Side-chain swaps in a minibinder against an AsnC family regulator

The target is an AsnC family transcriptional regulator from Paracoccaceae.

Target sequence: MTICVFIQIRCKPGTTYKVAEDIALREIHSELYSTSGEYDLLMKLYIPSGEDVGKFINEHLLTIPDIERSVTTMTFKAF

Starting binder sequence: HMRALFRRSLRYLRRLLRENGFSLLRAELAPDGSVFVLEAFDPNDPDTVIRGIFDPEMTVEEADEMVDQMVNFLIHRRAIVDAERAAQ

The two are predicted to dock like this:
């Protein structure tokens, strides 16, 4: 089962481009979008079956400096 | 169908959250039955939220797997946060 994961990220004020650059430098099969409202960035990840999704996200993405808040959304079906 | 899956998945999630000291944030079944949403967090790290979206095409086994993955996400996060705090 391939899980499609979305991550909404709120960055510390003034840091969004730096956080986005840090994400882009990681070689991850993903899409990254700038958003408005409560969150600054929306990331879409494609995780192959058999991967530990939570470990990957927590070790590689949520350790990036200047992330103030995040919501990780797991979905069953990608269109 | 979705009401039954929602109740089962919520019961399973609540058990696992309790066993690990995590908290439920939200559990909502869409009025039209098209999806349901479960959200949880670690009270020790409330700014990191895990959400699962469940749909009618999911089997019971697939819904159980998503609940497992949600809890595993929080377990891994807590391990990292605990390690960072212990290093200070």

All structures here are computed models, and the binding outcomes are predicted from them, not measured.

Problem. The parent, meaning the best design so far, is initially the starting binder. Its F73 packs against target G54, I57, N58, L62 and T72, while its T48 grazes target L62 and S70. Does T48I+F73Y affect binding?

Solution. It seems to: predicted binding weakens, so the parent stays. Y73 hydrogen-bonds to target T72 and reaches M74 but stops packing against N58 and L62. A hydroxyl may suit this largely nonpolar patch poorly.

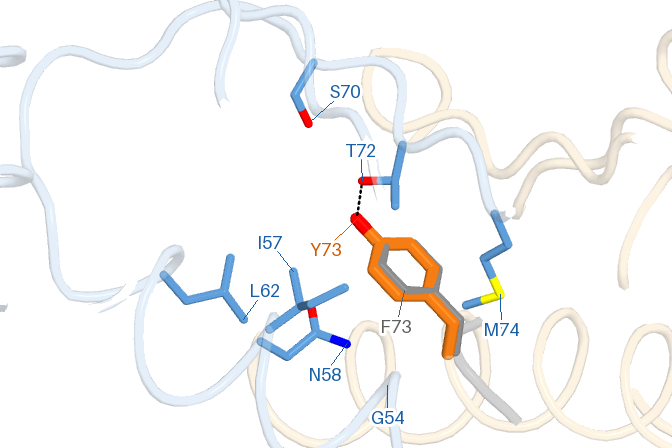
F73Y is shown with the old side chain gray, the new one orange, and target residues including I57, L62 and T72 blue. In every panel, a dashed line is a polar contact in that particular model; only those that persist from model to model count as bonds in the text.

Problem. Binder M58 and E62 both rest against target F76. Is binding enhanced by M58I+E62Q?

Solution. No, it is predicted to be essentially unaltered, and neither swap is kept. Both new side chains still meet target F76, which may explain the tolerance.

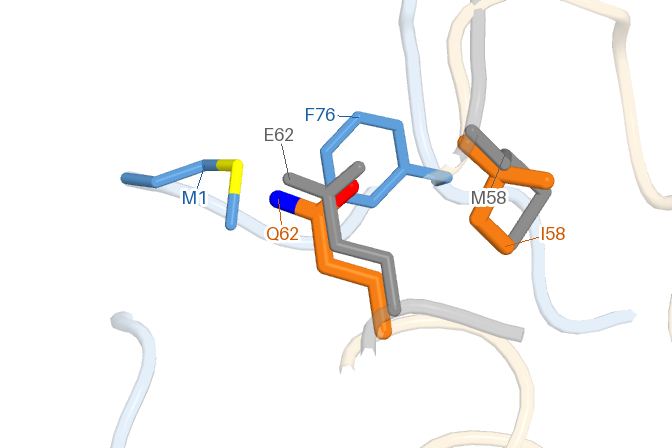
M58I and E62Q are shown with target M1 and F76.

Problem. Binder D55 skims target F76 and K77, and binder F73 covers the patch around target I57. Would D55N+F73I strengthen the grip?

Solution. No, it weakens the modelled grip. I73 meets target V53, G54 and M74 but gives up packing against I57, N58, L62 and T72. Isoleucine probably cannot span what the ring covers.

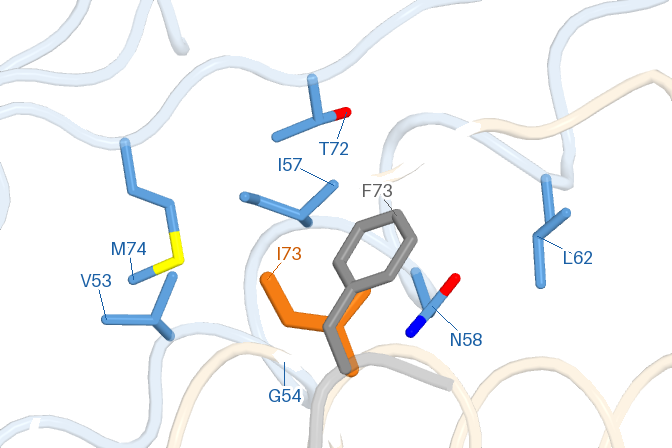
F73I is shown with target V53, G54, I57 and M74.

Problem. Binder F73 and I80 both lean on target N58, with I80 also reaching target E59. Does F73H+I80N favour or disfavour binding?

Solution. It strongly disfavours predicted binding. H73 no longer packs against target N58 or L62, and N80 hydrogen-bonds to the target N58 backbone but loses E59. Making two hydrophobic contacts polar likely costs more than that bond repays.

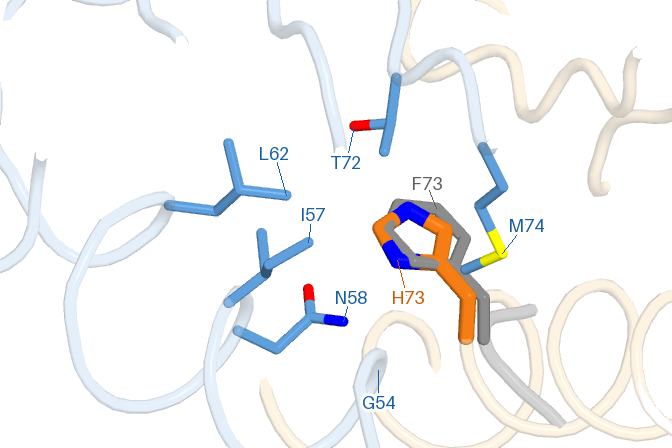
F73H is shown with target I57, N58 and L62.

Problem. Binder I53, in a strand, pairs with the target M74 backbone and touches T73 and T75. Binder E57, in a loop, forms a salt bridge with target K77. Does I53V+E57R make the binder stickier?

Solution. Yes, it is predicted to be far stickier, and this mutant becomes the parent. V53 retains the pairing and the target T75 contact. R57 lies along target F76, K77 and F79 and hydrogen-bonds to the backbone of K77 and A78. Arginine's reach and hydrogen-bond donors plausibly outweigh the lost salt bridge, though valine may contribute too.

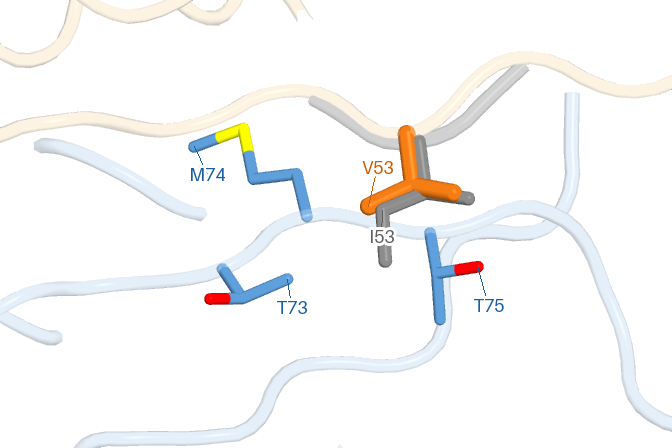
I53V is shown with target T73, M74 and T75.

Problem. Binder R57 holds the target's tail, while binder H76 hydrogen-bonds to target D52 and touches G54 and K55. How does R57A+H76Y rate?

Solution. Harmful, most likely, according to the prediction. Y76 preserves the histidine's contacts, but A57 only brushes target F76, so losing hold of the tail is the likelier cause.

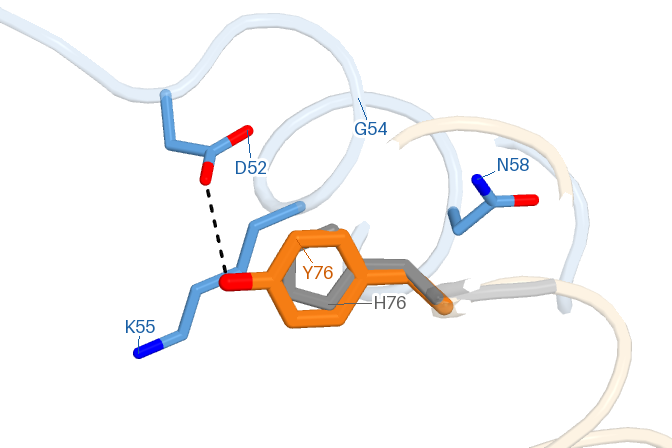
H76Y is shown with target D52, G54 and K55.

Problem. Binder V53 sits against target T75, and binder I80 against target N58, E59 and T63. Does V53W+I80V affect binding?

Solution. It seems to: computed binding weakens sharply. W53 keeps its backbone pairing but loses target T75, and V80 scarcely reaches the target. Tryptophan may be too bulky for one site and valine too short for the other.

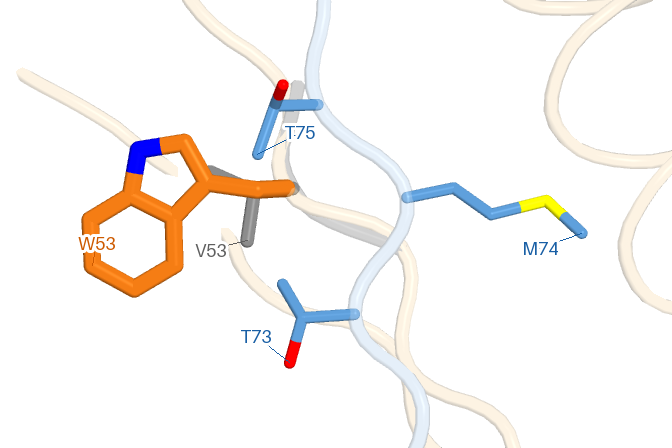
V53W is shown with target T73, M74 and T75.

Problem. Binder M70 grazes target M74, and binder H76 hydrogen-bonds to target D52. Is binding enhanced by M70I+H76Q?

Solution. No, predicted binding is diminished. I70 remains peripheral, while Q76 touches target G54 and K55 without bonding to D52. That missing bond may matter, as may packing lost along the binder's strand.

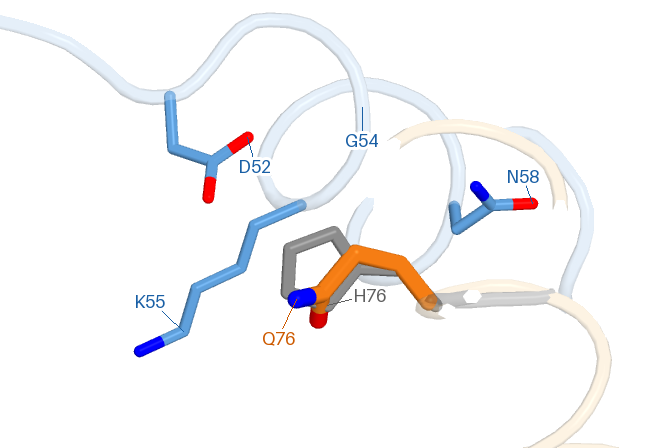
H76Q is shown with target D52, G54 and K55.

Problem. In this parent, D55 contacts target F76, and binder Q69 contacts target I3 and M74. Would D55G+Q69R strengthen the grip?

Solution. No, the grip is expected to weaken. G55 makes no lasting contact, and R69 keeps only target I3. Binder R57 also loses its hold on target F76 and K77, perhaps because glycine loosens the loop.

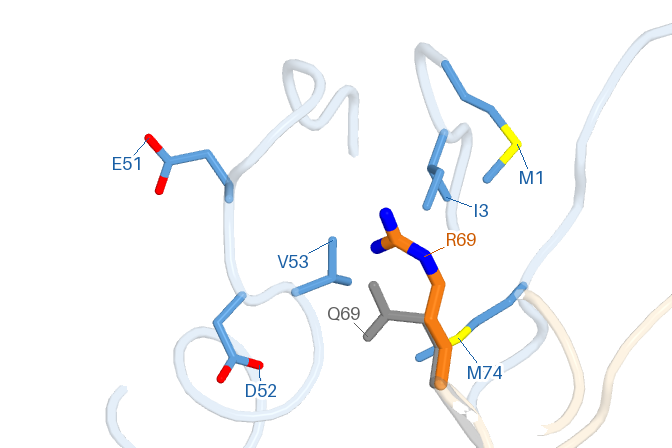
Q69R is shown with target I3, V53 and M74.

Problem. Binder E62 lies against target M1 and F76, while binder N72 skims target D52. Does E62S+N72H favour or disfavour binding?

Solution. It disfavours binding in the model. H72 stays marginal, and S62 keeps target F76 but loses M1, probably being too short to touch both.

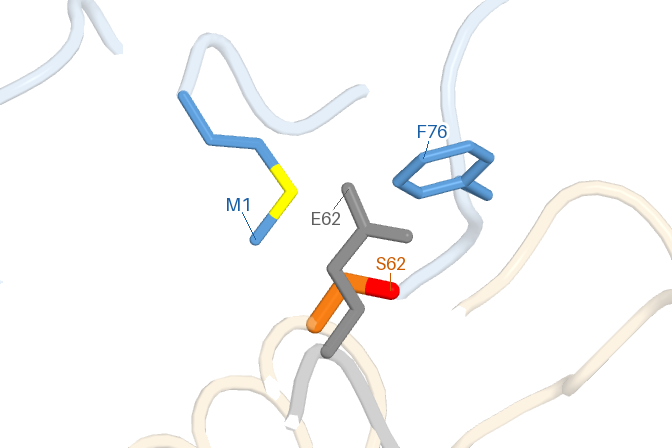
E62S is shown with target M1 and F76.

Problem. Binder D47 forms a salt bridge with target R69 and pairs with the S70 backbone; binder N72 hardly meets target D52. Does D47A+N72V make the binder stickier?

Solution. No, it is predicted to be less sticky. V72 remains marginal, and A47 retains packing and backbone pairing but cannot form the salt bridge, suggesting that the charge matters.

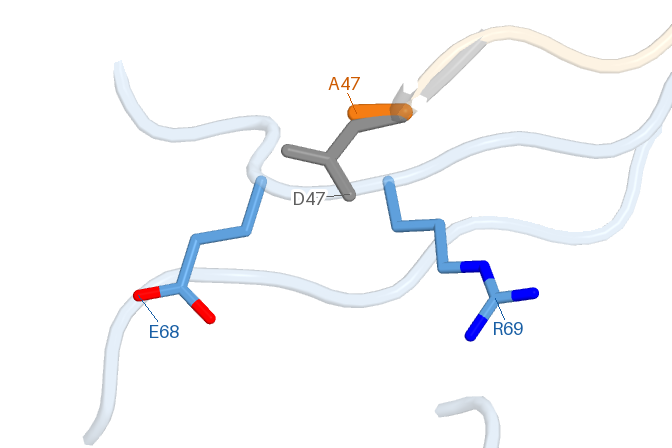
D47A is shown with target E68 and R69.

Problem. Binder P46 brushes target R69, and binder E62 spans target M1 and F76. How does P46E+E62I rate?

Solution. Most likely harmful, as modelled. E46 and I62 touch the same target residues as their predecessors, so the contacts do not explain the decline.

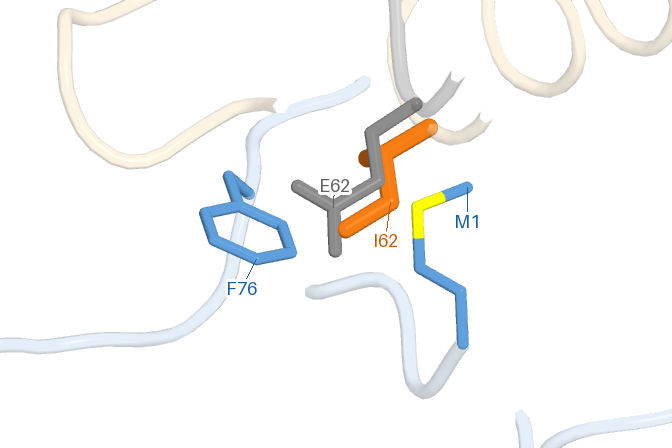
E62I is shown with target M1 and F76.

Problem. Binder R57 runs along target F76 through F79, and binder I80 touches target N58, E59 and T63. Does R57D+I80Y affect binding?

Solution. It seems to: predicted binding weakens greatly. D57 makes only a salt bridge with target K77, and Y80 keeps only target T63. Charge pairing appears a poor substitute for arginine's packing and backbone bonds, although either swap could drive the loss.

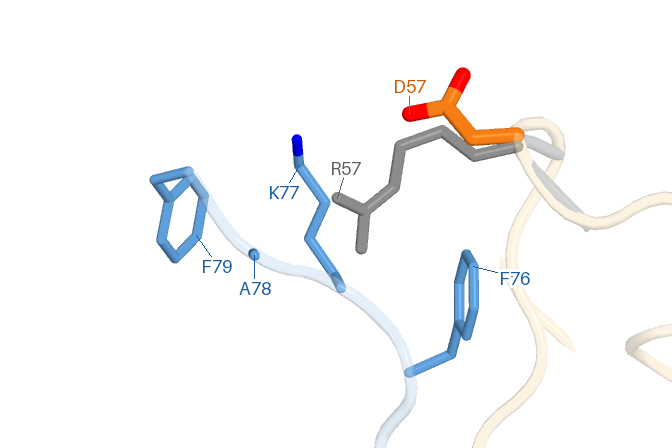
R57D is shown with target F76, K77, A78 and F79.

Problem. Binder E62 meets target M1 and F76, while binder F73 fills the patch that includes target I57, L62 and M74. Is binding enhanced by E62D+F73Y?

Solution. No, computed binding is much diminished. The shorter D62 loses target M1, and Y73 bonds to target T72 but loses L62 and M74. Both Y73 mutants fare worse, which casts suspicion on the hydroxyl without isolating it.

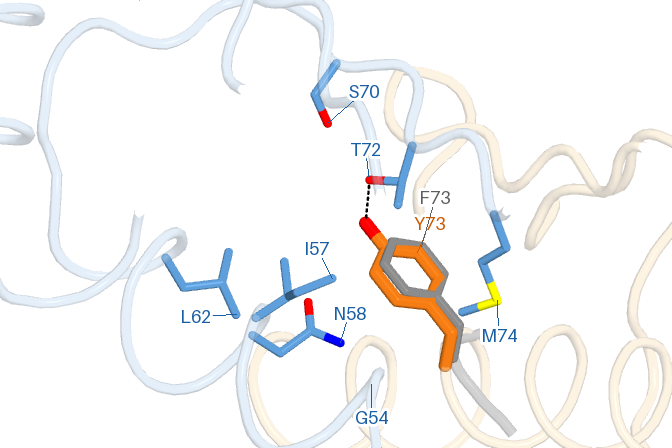
F73Y is shown with target I57, L62, T72 and M74.

Problem. Binder V53 touches target T75, and binder M58 touches target F76. Would V53I+M58I strengthen the grip?

Solution. No, it weakens the predicted grip. I58 keeps target F76, but I53 meets target T73 in place of T75, and binder M66 and F73 lose target M74. Since M58I was tolerated alongside E62Q, the larger residue at 53 is the likelier cause.

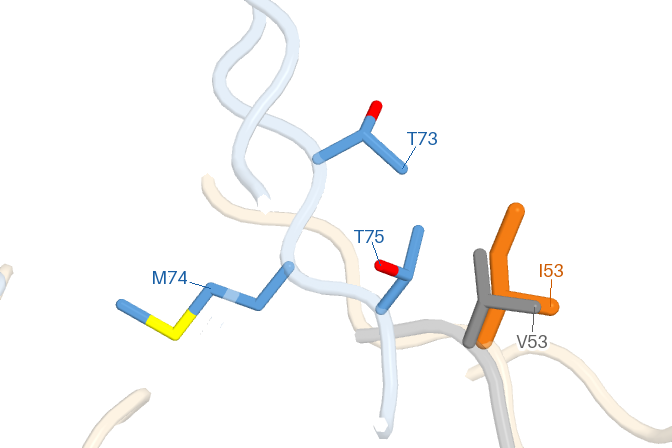
V53I is shown with target T73, M74 and T75.

Problem. Binder T48 grazes target L62 and S70, and binder M66 rests on target M74 and T75. Does T48I+M66Q favour or disfavour binding?

Solution. It is predicted to disfavour binding. I48 stays peripheral, while Q66 trades packing for a hydrogen bond to the target M74 backbone. Lost hydrophobic contact is a plausible reason, though T48I also appeared in an earlier weaker mutant.

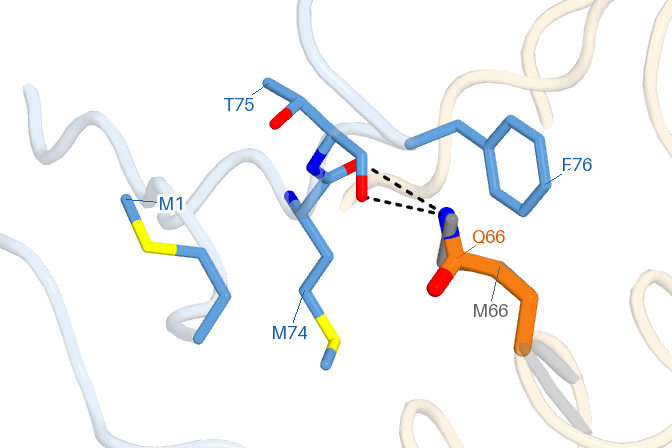
M66Q is shown with target M1, M74 and T75.

Problem. Binder P46 skims target R69, and binder Q69 lies against target I3 and M74. Does P46W+Q69L make the binder stickier?

Solution. Yes, it is predicted to be stickier, and this mutant becomes the parent. W46 hardly touches the target, L69 keeps target I3, and binder M66 gains target M1. Leucine may suit these nonpolar neighbours better than glutamine, but the two swaps' effects cannot be separated.

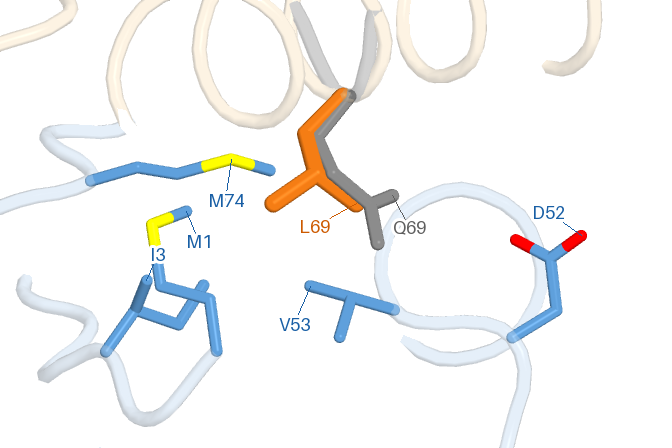
Q69L is shown with target M1, I3 and M74.

The best design overall carries P46W+I53V+E57R+Q69L and is predicted to bind far better than the start, with a confidently modelled interface.

Final sequence: HMRALFRRSLRYLRRLLRENGFSLLRAELAPDGSVFVLEAFDPNDWDTVIRGVFDPRMTVEEADEMVDLMVNFLIHRRAIVDAERAAQ

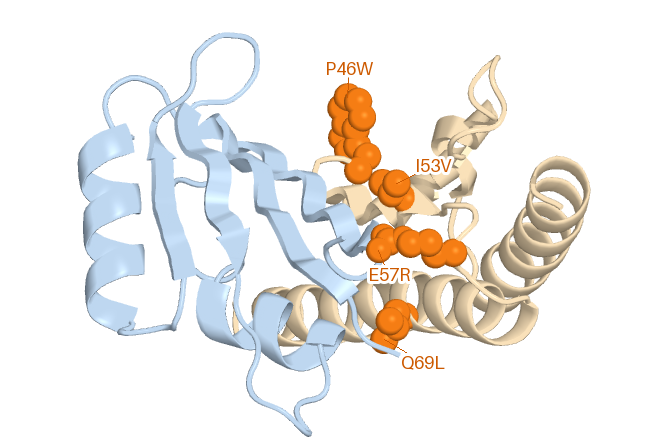
The final complex is shown with the target pale blue, the binder pale orange, and side chains that differ from the start as orange spheres.

The predictions favour a binder whose residues 47, 49, 51 and 53 pair backbone to backbone with the target strand from S70 to M74. They favour an acid at binder 47 facing target R69, a compact valine at binder 53, and arginine at binder 57 to hold the target's tail.

Along the binder's helix, they favour hydrophobic M66, L69, F73 and I80, with H76 bonding to target D52 and binder E62 reaching target M1 and F76. Because swaps come in pairs, each preference is an inference. The changes to avoid appear to be polar or smaller residues at binder 73, extra bulk at 53, short or acidic residues at 57, shortening at 62, and replacements for I80 that give up its packing.